Engineer: An arginine sits on a strand at the heart of this site. What surrounds it? The target is a DUF302 domain-containing protein from Alphaproteobacteria: MSFQQRISIMRFLRICFLVLFCSTPAWAAETPAIEGTRVFQSALTFDEFLLRLKASIAAHKMGIVAEACADCGARKIGVEIAKNRVVMIYHPRFAVRMLKASIAAGIEAPLRLYVAEQKNGTQLTYRLPSFTFAPYGVQDLDAMAYELDGIFEKIVADTLK

The starting binder is a nanobody: EVQLVESGGGVVQPGGSLRLSCAASGFIFRRDDMHWVRQAPGKGPEWVSSIFGTSGYTLYADSVKGRFTISRDNSKNTLYLQMNSLRPEDTALYYCARTSGRTVLVIGPNIYFDYSSQGTLVTVSS

Analyst: That is Arg38, numbering each chain sequentially. The binder's CDR3 loop runs along its strand, while CDR2 meets a neighbouring helix. All structures and binding outcomes here are computed predictions, untested by experiment.

Engineer: What do the binder mutations Leu59 to His and Gly108 to Glu do?

Analyst: The modelled interface deteriorates sharply. Leu59, just beyond CDR2, rests on target Ala157 and Leu160, while Gly108 in CDR3 grazes target Gln41. The variant has no reliable placement. Polar histidine may suit that hydrophobic patch poorly, but either mutation could be responsible.

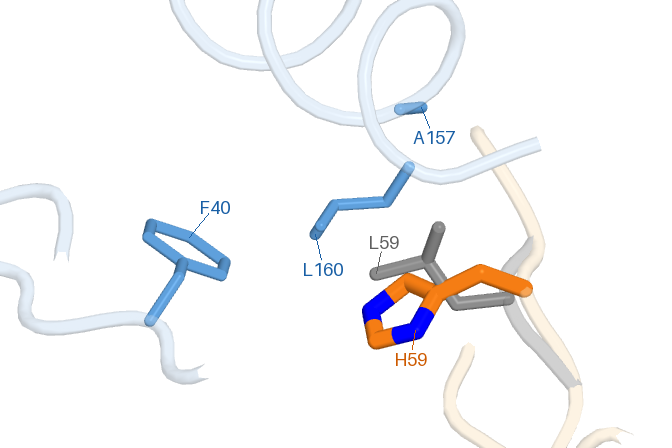
Leu59 to His, overlaid on the earlier pose near target Phe40, Ala157 and Leu160, with the old side chain gray, the new orange and the target blue. Throughout, dashed lines are the polar contacts of just the one model drawn; the text follows the consensus of the predictions, so the two can differ.

Engineer: And Tyr57 to Phe with Leu59 to Phe?

Analyst: That is predicted to weaken binding greatly. Tyr57 in CDR2 lies against target Lys154 and Ala157, beside the binder's Leu59. The new contacts are uncertain. Both variants so far put a ring at 59, which may fit worse than leucine, though neither isolates it.

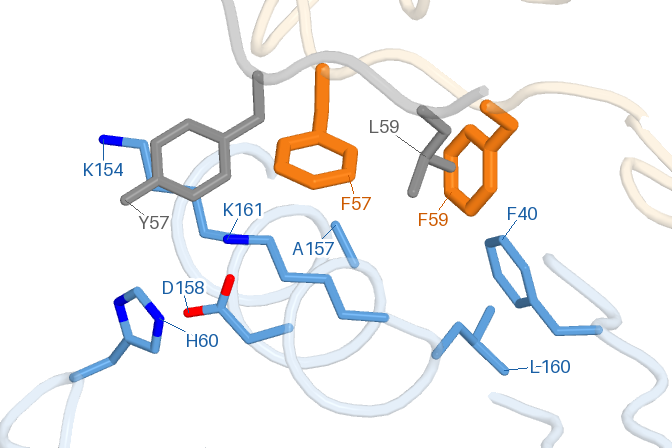
Tyr57 to Phe and Leu59 to Phe, with target Lys154, Ala157 and Leu160.

Engineer: What about Val104 to Tyr with Asp114 to Phe?

Analyst: This variant is expected to be a weaker binder. Within CDR3, Val104 nestles against target Ala33, Ile34 and Val39, whereas Asp114 has no lasting contact. Tyrosine might crowd that spot, but there is no trustworthy pose to confirm it.

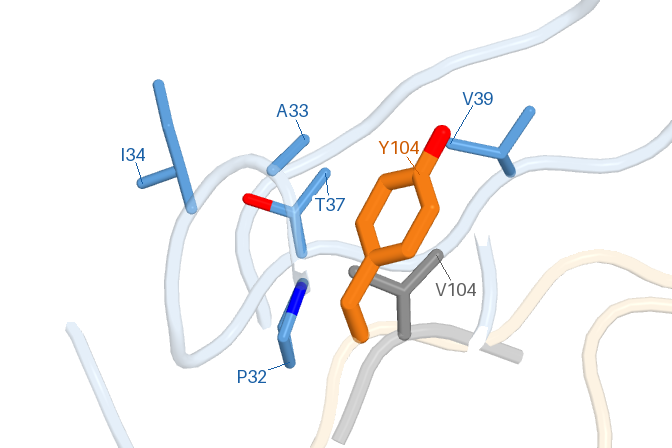
Val104 to Tyr, with target Ala33, Ile34 and Val39.

Engineer: How does Tyr57 to Ala fare?

Analyst: The modelled interface improves, making this the current lead. Alanine gives up tyrosine's packing and only brushes target Glu153 and Ala157. The binder shifts: its Leu59 reaches target Phe40, and its Lys65 and Leu105 hydrogen-bond to the target backbone at Leu160 and Thr37, respectively. Binder Val104 and Val106 lose some packing. Removing the bulky ring may allow a better overall seating.

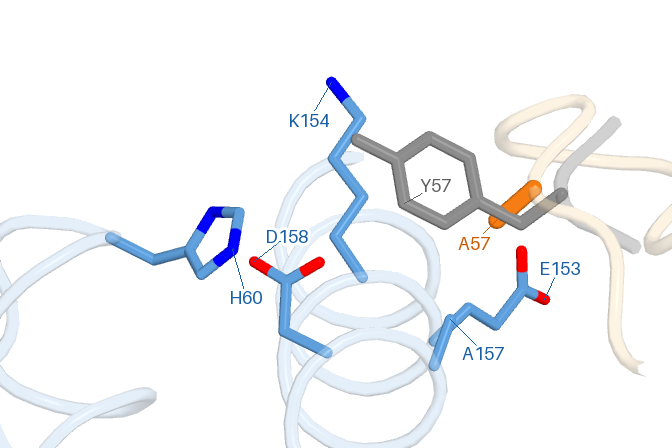
Tyr57 to Ala, with target Glu153, Lys154 and Ala157.

Engineer: What happens with Phe52 to His and Ser55 to Tyr?

Analyst: Binding is predicted to weaken substantially. In the current lead, Phe52 lies against target Phe40 and Glu153, and Ser55 tucks against the helix, hydrogen-bonding to that glutamate. No dependable pose emerges for the variant. Histidine offers less hydrophobic surface, and tyrosine may be too large for serine's niche.

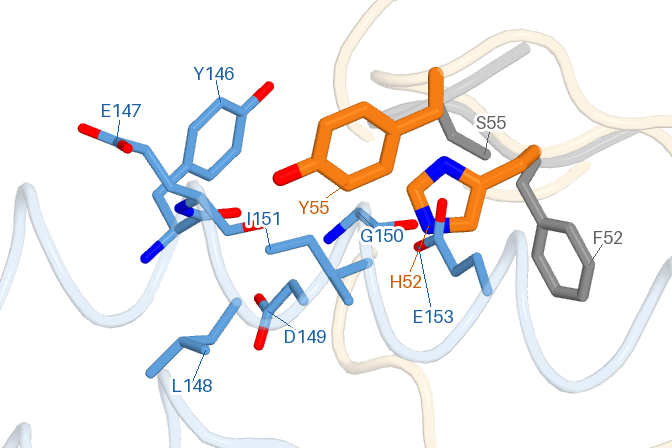
Phe52 to His and Ser55 to Tyr, overlaid on the earlier pose near target Asp149, Gly150 and Glu153.

Engineer: And Phe52 to Val with Arg102 to Asn?

Analyst: The modelled interface deteriorates severely. Valine removes the ring that meets target Phe40. In CDR3, asparagine shortens Arg102, which leans on target Phe131 and shares a backbone hydrogen bond with target Gly36. The variant's placement is unresolved, and the two effects cannot be separated.

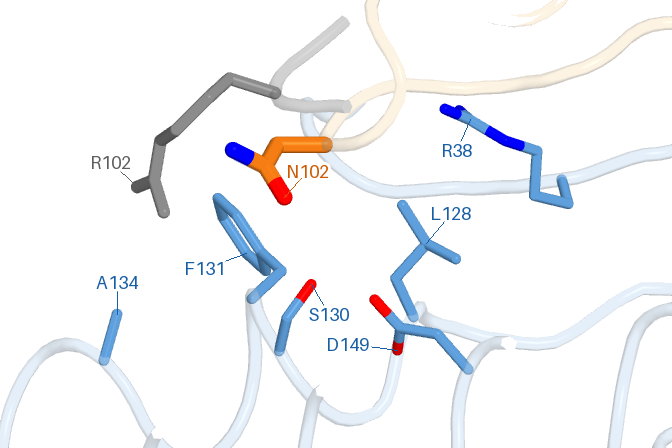
Arg102 to Asn, overlaid on the earlier pose near target Arg38, Leu128 and Phe131.

Engineer: What of Thr103 to Ser with Asp114 to Leu?

Analyst: Predicted binding is essentially unchanged, so the current lead stays. Serine keeps threonine's hydrogen bond to target Arg38, plausibly because it involves backbone. Leu114 picks up target Met10, and binder Gly101 also bonds to Arg38, without net benefit.

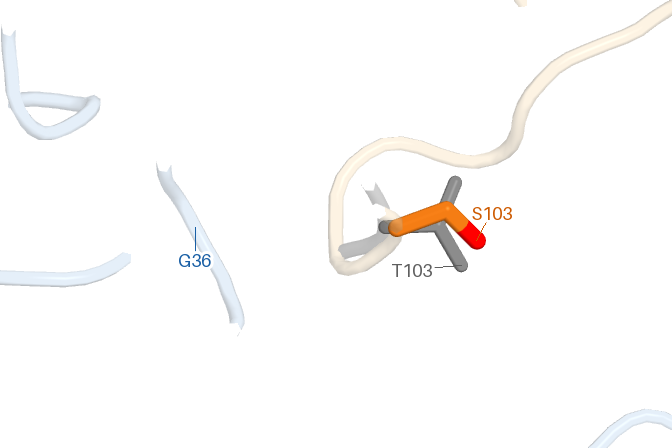
Thr103 to Ser, with target Gly36.

Engineer: What does Asp33 to Arg do?

Analyst: It is expected to make a far weaker binder. Asp33 in CDR1 forms a salt bridge with target Arg38, despite sitting near negatively charged target Glu153. With arginine, the binder has no credible placement. This single mutation probably turns attraction to Arg38 into repulsion, outweighing any benefit near the glutamate.

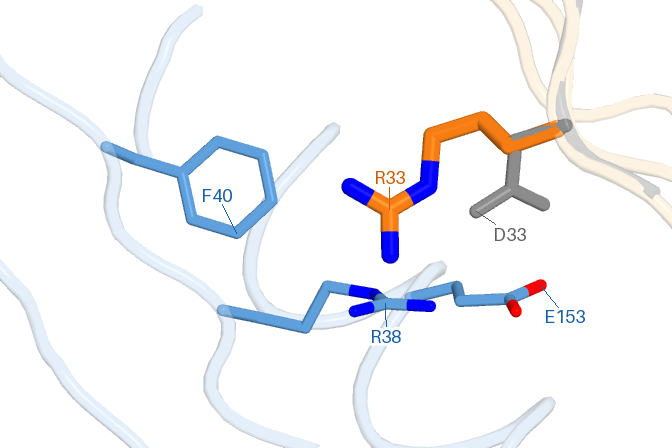
Asp33 to Arg, overlaid on the earlier pose near target Arg38, Phe40 and Glu153.

Engineer: How about Gly101 to Tyr with Leu105 to Val?

Analyst: The modelled interface holds level, and neither mutation is kept. Tyr101 settles on target Leu128, which glycine only skims. Leu105 pairs its backbone with target Thr37 and Val39, whereas Val105 pairs with Val39 and Gln41, its packing moving from target Arg38 to Phe40. In this shifted pose, CDR2 gains helix contacts while binder Leu59, Lys65 and Arg102 lose contacts, apparently an even trade.

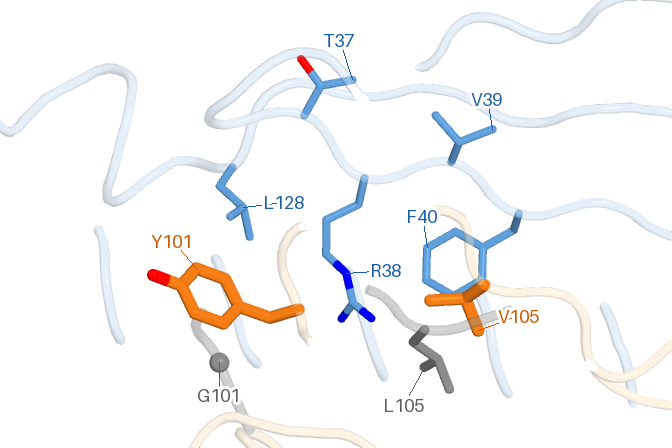
Gly101 to Tyr and Leu105 to Val, with target Arg38, Val39, Phe40 and Leu128.

Engineer: And Arg102 to Gly with Ile111 to Pro?

Analyst: This CDR3 pair is predicted to strengthen binding and joins the current lead. The contacts do not explain why. Gly102 trades arginine's hold on target Gly36 and Phe131 for glancing contact, and Pro111 loses isoleucine's faint touch on target Trp27. Glycine's flexibility or proline's rigidity might favor a suitable loop shape.

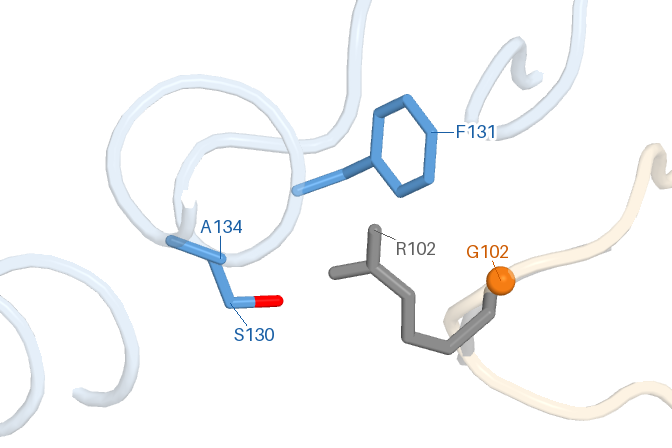
Arg102 to Gly, with target Ser130, Phe131 and Ala134.

Engineer: What follows from Ser55 to Tyr with Pro109 to Ala?

Analyst: The modelled interface deteriorates heavily. Ser55 fits against target Gly150, Glu153 and Lys154, and Pro109 in CDR3 rests on target Gln41. Neither variant carrying Tyr55 can be placed reliably, which suggests crowding at the helix, although losing proline may also matter.

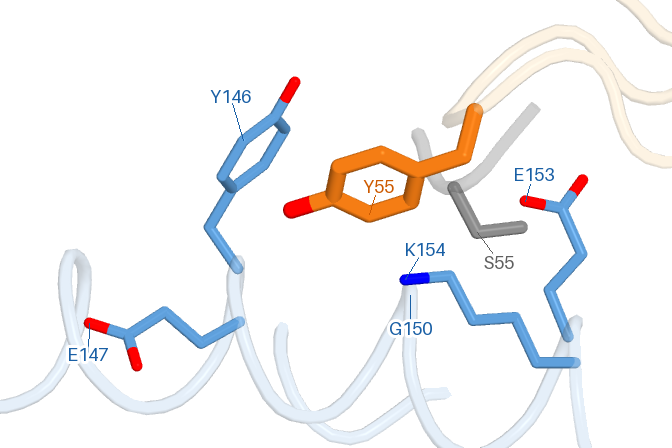
Ser55 to Tyr, with target Gly150, Glu153 and Lys154.

Engineer: What about Arg30 to Ser with Thr54 to Ala?

Analyst: This variant is expected to be a stronger binder and becomes the current lead. In CDR1, Arg30 has no stable partner, while serine lightly touches target Tyr146. In CDR2, Ala54 keeps threonine's packing against target Tyr146 and Asp149 but drops Gly150. Smaller side chains may sit more easily here, though neither mutation can take sole credit.

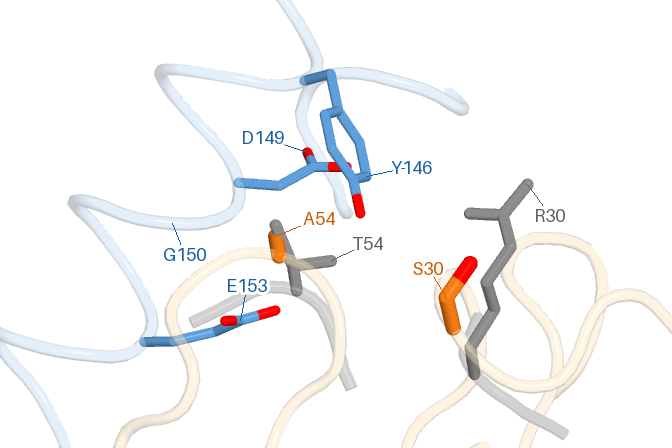
Arg30 to Ser and Thr54 to Ala, with target Tyr146, Asp149 and Gly150.

Engineer: How do Thr103 to Asn and Tyr115 to Asn fare?

Analyst: They are predicted to weaken binding greatly. Asn103 retains the hydrogen bond to target Arg38, but the backbone bond to target Gly36 passes to binder Gly102. Position 115, at the end of CDR3, has no persistent target contact either way. Such modest differences leave the large decline unexplained.

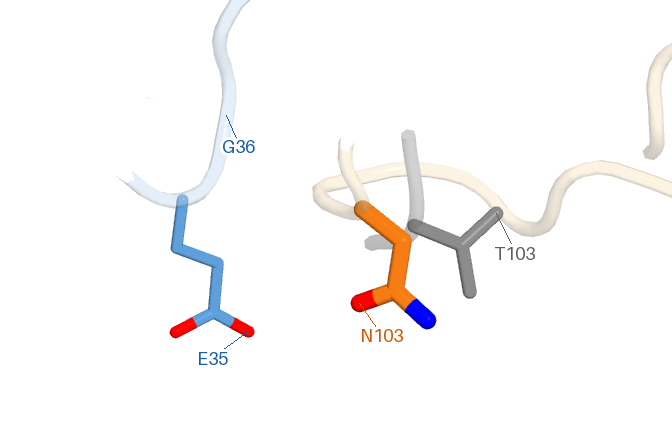
Thr103 to Asn, with target Glu35 and Gly36.

Engineer: And Ala54 to Val with Leu105 to Pro?

Analyst: A much weaker binder is expected. Val54 adds contacts with target Gly150 and Glu153, but Pro105 loses leucine's packing on target Arg38 and its backbone bonds to Thr37 and Val39. The binder shifts, its Thr103 losing hydrogen bonds and its Leu59 leaving target Phe40. Proline lacks a backbone amide hydrogen, so disrupted strand pairing is a plausible cause, though it is not isolated.

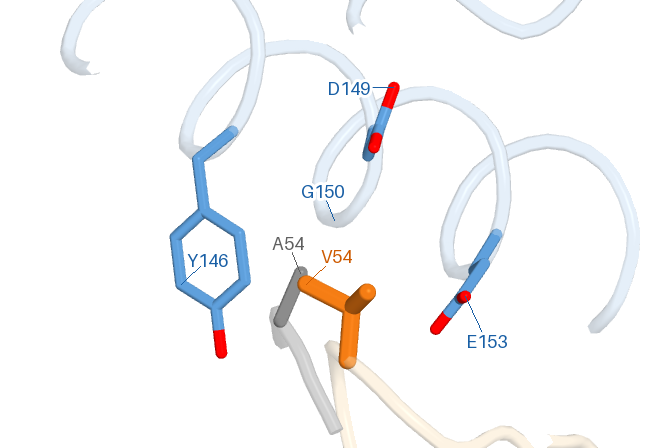
Ala54 to Val, with target Tyr146, Asp149, Gly150 and Glu153.

Engineer: What happens with Phe52 to Lys and Thr103 to Asn?

Analyst: The modelled interface deteriorates sharply, leaving no convincing pose. Lysine puts a charge where phenylalanine meets target Phe40 and Glu153, and asparagine replaces the threonine bonded to target Gly36 and Arg38. Losing the ring, disturbing the loop or both could be responsible.

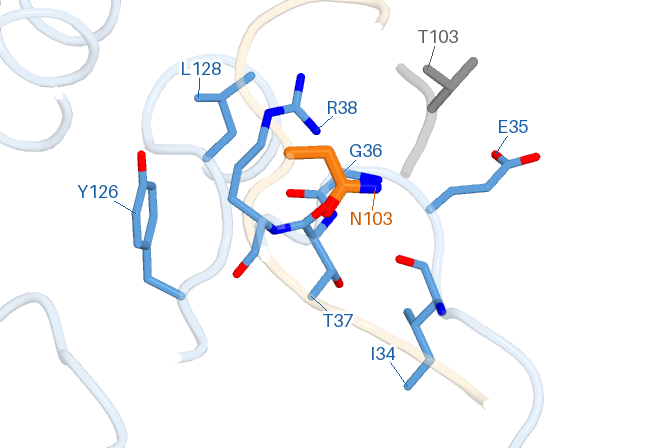
Thr103 to Asn, overlaid on the earlier pose near target Gly36, Thr37 and Arg38.

Engineer: Which variant ranks highest overall?

Analyst: The one carrying Arg30 to Ser, Thr54 to Ala, Tyr57 to Ala, Arg102 to Gly and Ile111 to Pro. Its interface is confidently modelled, and it is expected to be a far stronger binder than the start: EVQLVESGGGVVQPGGSLRLSCAASGFIFSRDDMHWVRQAPGKGPEWVSSIFGASGATLYADSVKGRFTISRDNSKNTLYLQMNSLRPEDTALYYCARTSGGTVLVIGPNPYFDYSSQGTLVTVSS

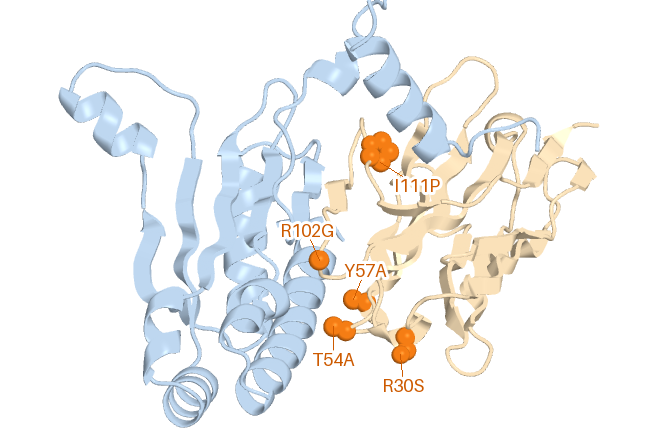
The whole final complex, with the target pale blue, the binder pale orange and side chains that differ from the start as orange spheres.

Engineer: So what does this target want from a binder?

Analyst: The predictions favor aspartate at binder position 33, facing target Arg38, and a CDR3 whose Thr103, Leu105 and Ile107 pair backbones with the target from Gly36 to Gln41. Serine at 103 and valine at 105 appear tolerated. Binder Phe52 and Leu59 supply hydrophobic cover around target Phe40, while small, polar Ser55 on the binder bonds to target Glu153. Alanine is favored over tyrosine at binder position 57. Ser30 with Ala54, and Gly102 with Pro111, are supported only as pairs.

The clearest thing to avoid in the binder is arginine at 33. Less certainly, because these mutations come in pairs, the predictions disfavor replacing Phe52, rings at 55, 59 or 104, asparagine at 103 and proline at 105.